# Side-chain replacements in a minibinder against a Streptomyces DUF4351 protein

The target was a DUF4351 domain-containing protein from Streptomyces.

Target sequence: MAVVGSYFPGRGTLVEETFLKGKAEGEVHSRVQGVLRVLEKRGITTPPETRARITDCTDLGTLDRWFDRAFTVSTTDELFAVEESDR

Starting binder sequence: SALERRIAALQSDIEILQDIIADMQEELEEARQAYEENGSPEKRFQRIKAVKEGEIKDDKEALARAQKQLAEALAQL

Structure prediction before any mutation:
């Protein structure tokens, strides 16, 4: 992703893609935006480092779990606190 | 009760999704108006449109699933 002169990302802003960002990355992008939109609509504070952690995630299973949690969490720490041994 | 909590959660999910979809539809309309007023490159606008319509479609599918689940839960009352 060598985007020279990157513009303000997020909120559905168009991002130029390379051929390596095929169908799989489109699905990841859509789910990342879904998580962020739910958190934003609910007024949950999403610091820049937290937003980056969500946008950098490429695992659809993790993003699906975060999406479901986004409807109920009070903080983004609760979004990420799934690292229990007995899941 | 657990059923009543599930119904409330589904209603909240539906409201959130409806608001998000409405916001994205408004953003798309604003982008269309800007393209028409400023003559932005058609190819750029078509890319924005395709991405936003895909996101709207995904959220509409989530909404439809939540609405079906709500109807099923309400039938159990």
């Amino acid at each position: 992703m060598a985007v020279v002169g990157s513009y303000f990302p997020g909120r559905g802003t168009l991002v130029e893609e390379t051929f390596l960002k095929g169908k799989a990355e489109g699905e990841v992008h859509s789910r990342v935006q879904g998580v962020l939109r739910v958190l934003e609509k609910r007024g949950i504070t999403t610091p820049p480092e937290t937003r980056a952690r969500i946008t950098d995630c490429t695992d659809l299973g993790t993003l699906d779990r975060w999406f479901d949690r986004a409807f109920t969490v009070s903080t983004t720490d609760e979004l990420f606190a799934v690292e229990e041994s007995d899941r | 009760s657990a059923l009543e909590r599930r119904i409330a959660a589904l209603q909240s999910d539906i409201e959130i999704l409806q608001d998000i979809i409405a916001d994205m539809q408004e953003e798309l309309e604003e982008a269309r108006q800007a393209y028409e007023e400023n003559g932005s490159p058609e190819k750029r606008f078509q890319r924005i449109k395709a991405v936003k319509e895909g996101e709207i479609k995904d959220d509409k599918e989530a909404l439809a699933r939540a609405q079906k689940q709500l109807a099923e839960a309400l039938a159990q009352l």

All structures and outcomes were computational predictions, and none was measured in an experiment.

## 1. R47M + D59N

The starting binder served as the first baseline. Its R47 and D59, both on helix 2, had no consistent partners on the target. Replacing them with methionine and asparagine put the variant far behind in the prediction.

No reliable placement on the target was obtained. The original contacts did not explain this, and the effects of the two replacements could not be separated. Neither was kept.

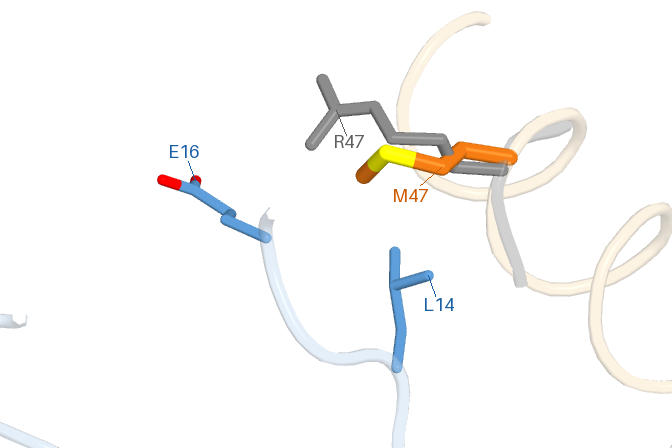
R47M is shown near target L14 and E16 with the variant laid onto the baseline pose, the old side chain in gray, the new one in orange and target residues in blue. In every panel, a dashed line is a polar contact in that particular model; some don't hold up in repeat predictions, and the text doesn't count them.

## 2. D13K + L17M

Binder D13 and L17, one turn apart on helix 1, both rested against target F71. With lysine and methionine in their places, the variant was predicted to bind better.

Both new residues still touched F71. Their long, flexible chains may have fitted the aromatic ring more comfortably, although neither could be credited individually. The pair entered the baseline.

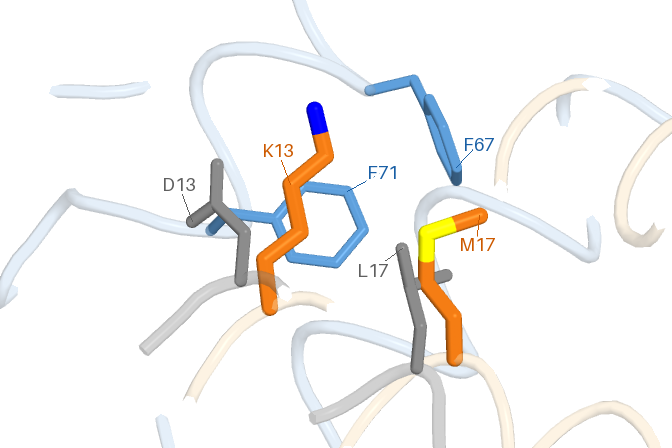
D13K + L17M is shown with target F67 and F71.

## 3. D19I

Isoleucine replaced binder D19, a helix 1 residue lying against target K41. This variant underperformed the baseline in silico and was set aside.

I19 still reached K41, but could no longer offer a negative charge to the lysine. The aspartate had probably supplied useful attraction even without forming a salt bridge.

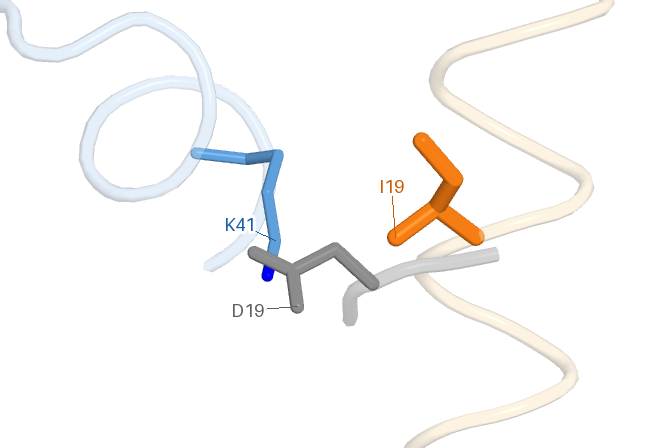
D19I is shown beside target K41.

## 4. D19E

The same binder aspartate, next to target K41, was lengthened to glutamate. Predicted binding was essentially unchanged.

E19 preserved both the contact and the charge. Taken with the isoleucine result, this suggested that an acidic group mattered more here than its exact reach. The baseline kept D19.

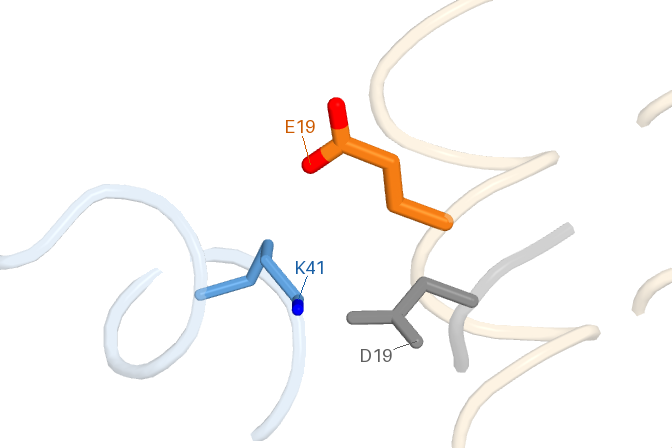
D19E is shown beside target K41.

## 5. M24I

Binder M24, farther along helix 1, leaned on target R37 and was exchanged for isoleucine. The variant came out far ahead in the prediction and became the baseline.

I24 touched the same arginine, while on helix 2 binder E55 lost its contact with target S30 and binder D58 lost its hydrogen bond to that serine. These contacts did not account for the gain. Possibly the stiffer isoleucine, which branches at its beta carbon, fitted better against the hydrocarbon portion of R37.

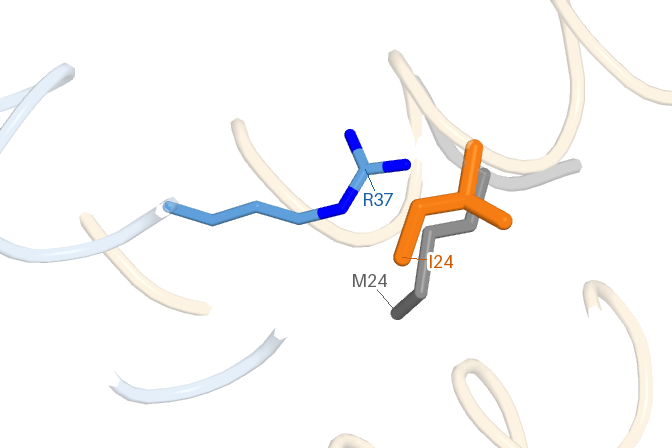
M24I is shown with target R37.

## 6. I16D + D19Q

On helix 1, binder I16 nestled among target K41, R42 and F71, while binder D19 adjoined K41. They became aspartate and glutamine, respectively. Predicted binding was greatly reduced, and the pair was dropped.

D16 retained only F71, and Q19 stayed against K41. The shorter, charged residue at 16 probably sacrificed nonpolar packing, but removing the charge at 19 could also have contributed.

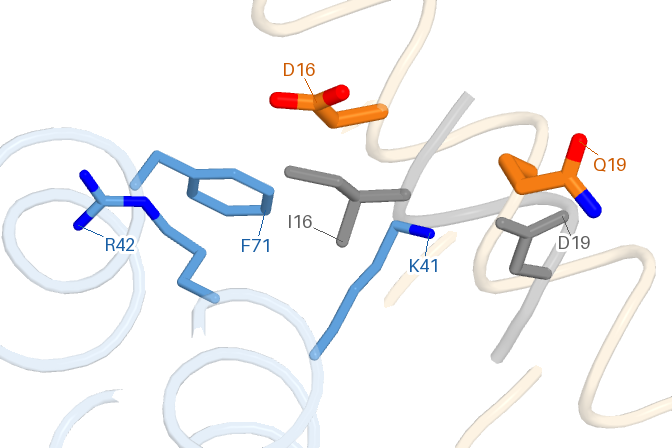
I16D + D19Q is shown with target K41, R42 and F71.

## 7. D19A + E27Q

These replacements neutralized two acids on binder helix 1: D19, which touched target K41, and E27, which formed a salt bridge with target R37 in the baseline. The variant was predicted to bind far worse and was not retained.

A19 remained against K41, but Q27 had no lasting target contact. Binder E55 also drew away from target Q33, and binder A62 from target F67. Weaker attraction to the target's basic residues was a likely cause, with each replacement's share unresolved.

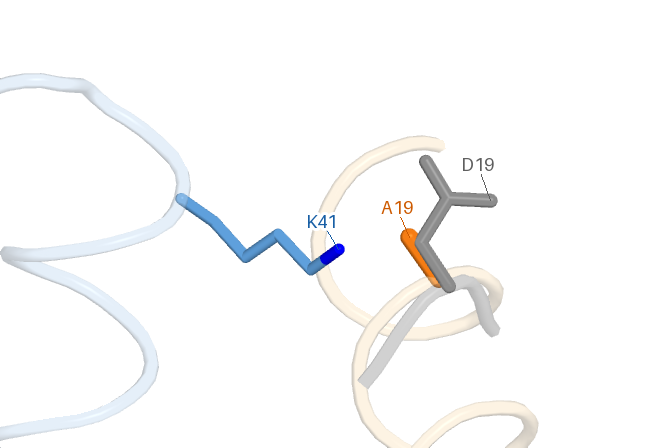
D19A is shown beside target K41.

## 8. I16V + I24L

Valine replaced binder I16, which contacted target K41, R42 and F71, and leucine replaced binder I24, which contacted target R37. Together they underperformed the baseline by a wide margin in silico, so both isoleucines stayed.

L24 still met R37, whereas V16 reached only F71. Valine may have been too short to span its site, although the altered branching at 24 could have added to the loss.

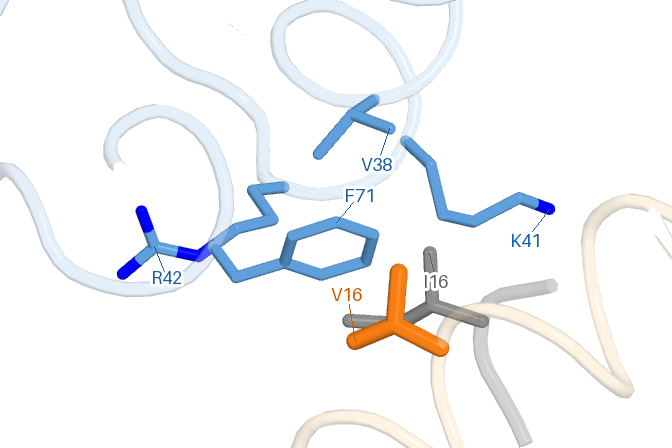
I16V is shown with target V38, K41, R42 and F71.

## 9. I24Y

Binder I24, lying against target R37, was changed to tyrosine. The replacement was expected to hurt binding and was not carried forward.

Y24 maintained contact with R37, but the salt bridge from binder E55 to that arginine disappeared. The bulky ring may have disturbed a target side chain that both binder helices shared.

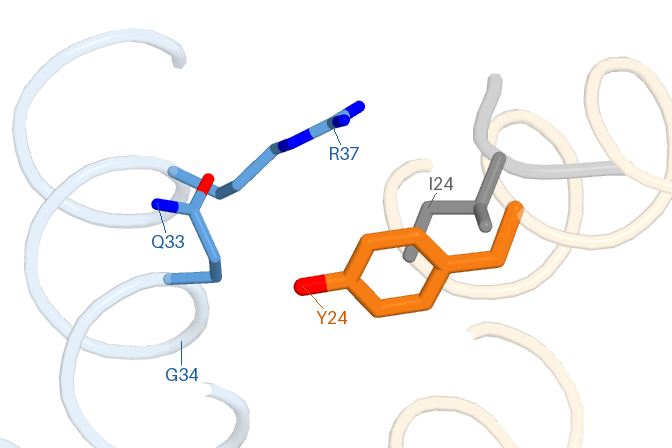
I24Y is shown with target Q33, G34 and R37.

## 10. I16H

Histidine took the place of binder I16 amid target K41, R42 and F71. In the prediction, this variant came out behind the baseline, which stayed as it was.

H16 held on to the two basic residues but lost F71. A flat, polar ring apparently could not fill the space between them and the phenylalanine as isoleucine had.

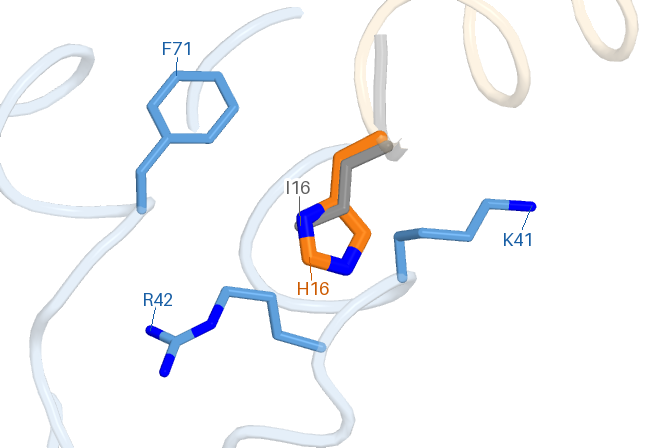
I16H is shown with target K41, R42 and F71.

## 11. M17E

Binder M17, which lay across target F67 and F71 in the baseline, became glutamate. Predicted binding was reduced, and methionine was retained.

E17 touched F71 alone, while binder D58 regained its hydrogen bond to target S30. A carboxylate is costly to shield from water and was probably a poor match for this aromatic surface.

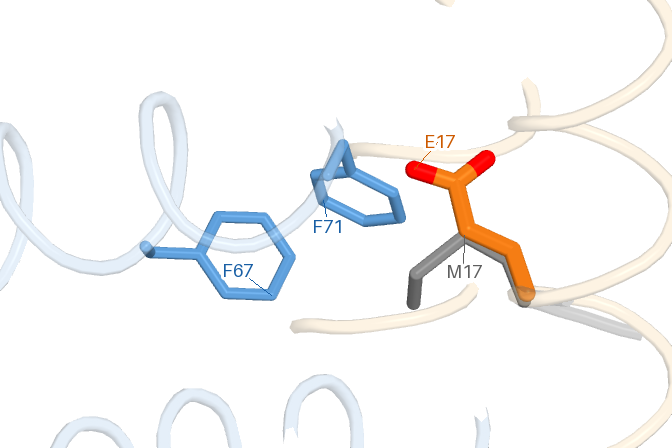
M17E is shown with target F67 and F71.

## 12. I16V + E55N

Binder I16, the neighbor of target K41, R42 and F71, was shortened to valine. Asparagine also replaced binder E55, which touched target Q33 and formed a salt bridge with target R37. The combination fell far behind in the prediction and was discarded.

The binder adopted a different pose. V16 now met target R37, V38, K41 and F67, while N55 touched target G26 and hydrogen-bonded to the backbone of target K23. Altering an anchor on each helix may have destabilized the original arrangement, but neither replacement was tested alone.

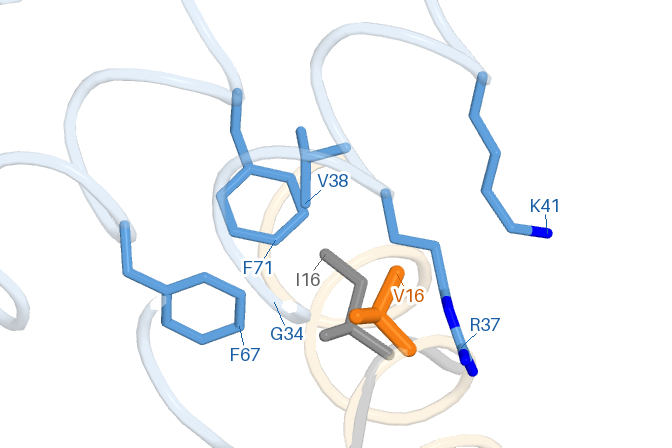
I16V is shown with target G34, R37, V38, K41, F67 and F71, with the baseline binder laid onto the new pose.

## 13. I16M + E27K

Methionine replaced binder I16 beside target K41, R42 and F71, and lysine replaced binder E27, a salt-bridge partner of target R37. Much weaker binding was predicted, and neither replacement was adopted.

M16 contacted R42 and F71 but missed K41, and K27 found no stable partner. Binder E55 lost target Q33, although binder D58 recovered its hydrogen bond to target S30. Charge reversal near R37 and a poorer fit at 16 were both plausible causes.

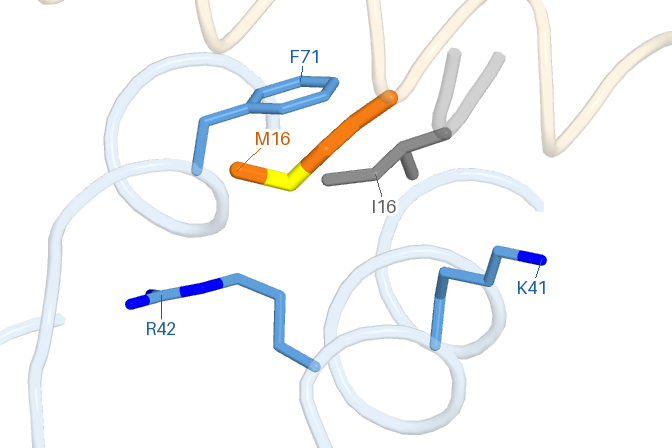
I16M is shown with target K41, R42 and F71.

## 14. D58E

Binder D58 on helix 2 sat against target S30 and was extended to glutamate. The variant performed about the same as the baseline in silico and did not replace it.

E58 still touched S30, now joined by binder E55. A longer acid seemed to offer little that the shorter one lacked.

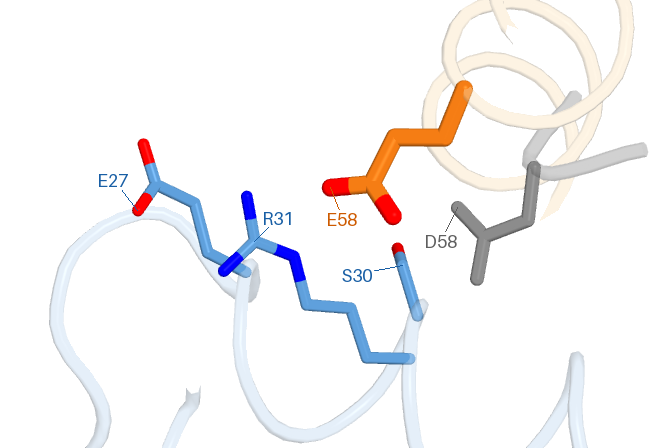
D58E is shown with target E27, S30 and R31.

## 15. I24L

Leucine replaced binder I24 against target R37, this time with no accompanying replacement. The variant was predicted to bind worse, leaving the baseline intact.

L24 kept the arginine contact, but binder I16 lost target K41. Because leucine and isoleucine are isomers, the result pointed to side-chain shape, with effects perhaps transmitted along the helix. The loss was smaller than with I16V + I24L, suggesting that valine had carried a cost in that pair.

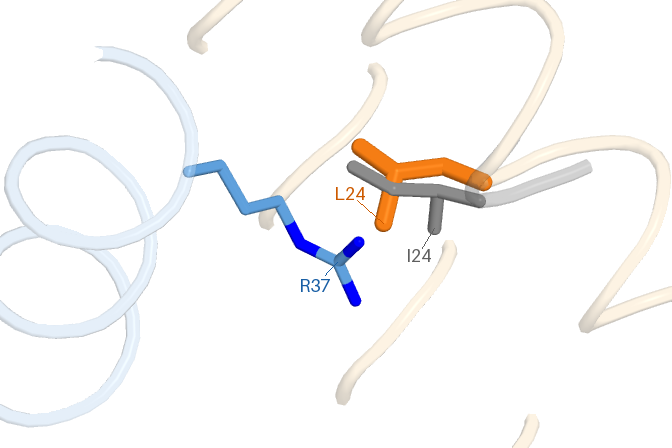
I24L is shown with target R37.

## 16. D58F

Phenylalanine replaced binder D58, whose contact was with target S30. Predicted binding improved, and the replacement was kept.

F58 retained S30 and also reached target R31 and F67. Binder E55 gained packing and a hydrogen bond with target H29, plus a backbone hydrogen bond to S30. The ring probably extended nonpolar contact to a surface that neither acid had reached, and may have seated helix 2 more closely.

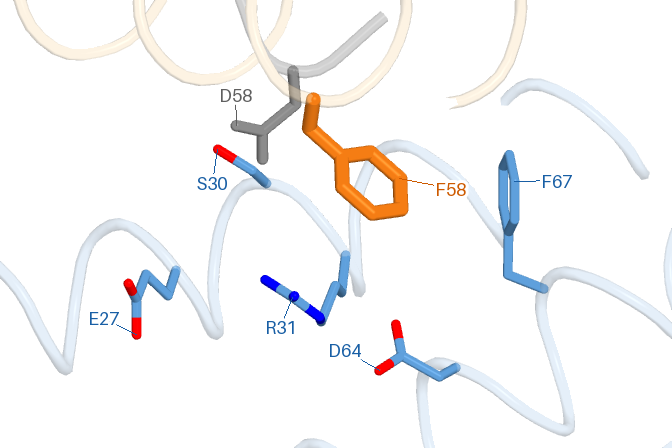
D58F is shown with target E27, S30, R31, D64 and F67.

## The resulting design and the target's preferences

The best design overall was variant 16, carrying D13K + L17M + M24I + D58F. It was predicted to bind far better than the starting binder, and its interface was modelled with confidence.

Final binder sequence: SALERRIAALQSKIEIMQDIIADIQEELEEARQAYEENGSPEKRFQRIKAVKEGEIKFDKEALARAQKQLAEALAQL

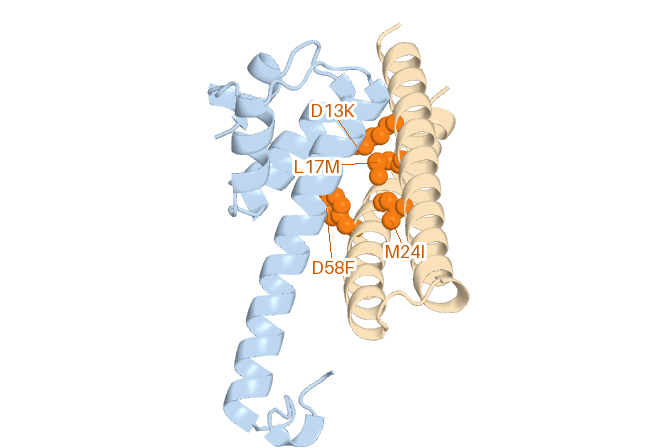
The final complex is shown with the target in pale blue, the binder in pale orange and the side chains from D13K + L17M + M24I + D58F as orange spheres.

The predictions favored a binder that laid well-fitted nonpolar side chains on the target's helices and flanked them with acids. On binder helix 1, isoleucine was preferred at 16, against target K41, R42 and F71, and at 24, against target R37. Binder I20, never varied, lay between them and touched target R37, V38 and K41. The target's aromatic F67 and F71 were covered by binder K13 and M17, favored as a pair, and by a phenylalanine at binder position 58.

Around this core, the favored design kept an acid at binder position 19, where aspartate and glutamate served about equally. It also retained salt bridges from binder D23 to target K41 and from binder E27 and E55 to target R37, although their individual contributions were not isolated.

The predictions disfavored histidine at binder position 16, glutamate at 17, isoleucine at 19, and methionine, leucine or tyrosine at 24. They strongly disfavored R47M + D59N, as well as every paired replacement that removed binder I16 or an acid facing target R37 or K41.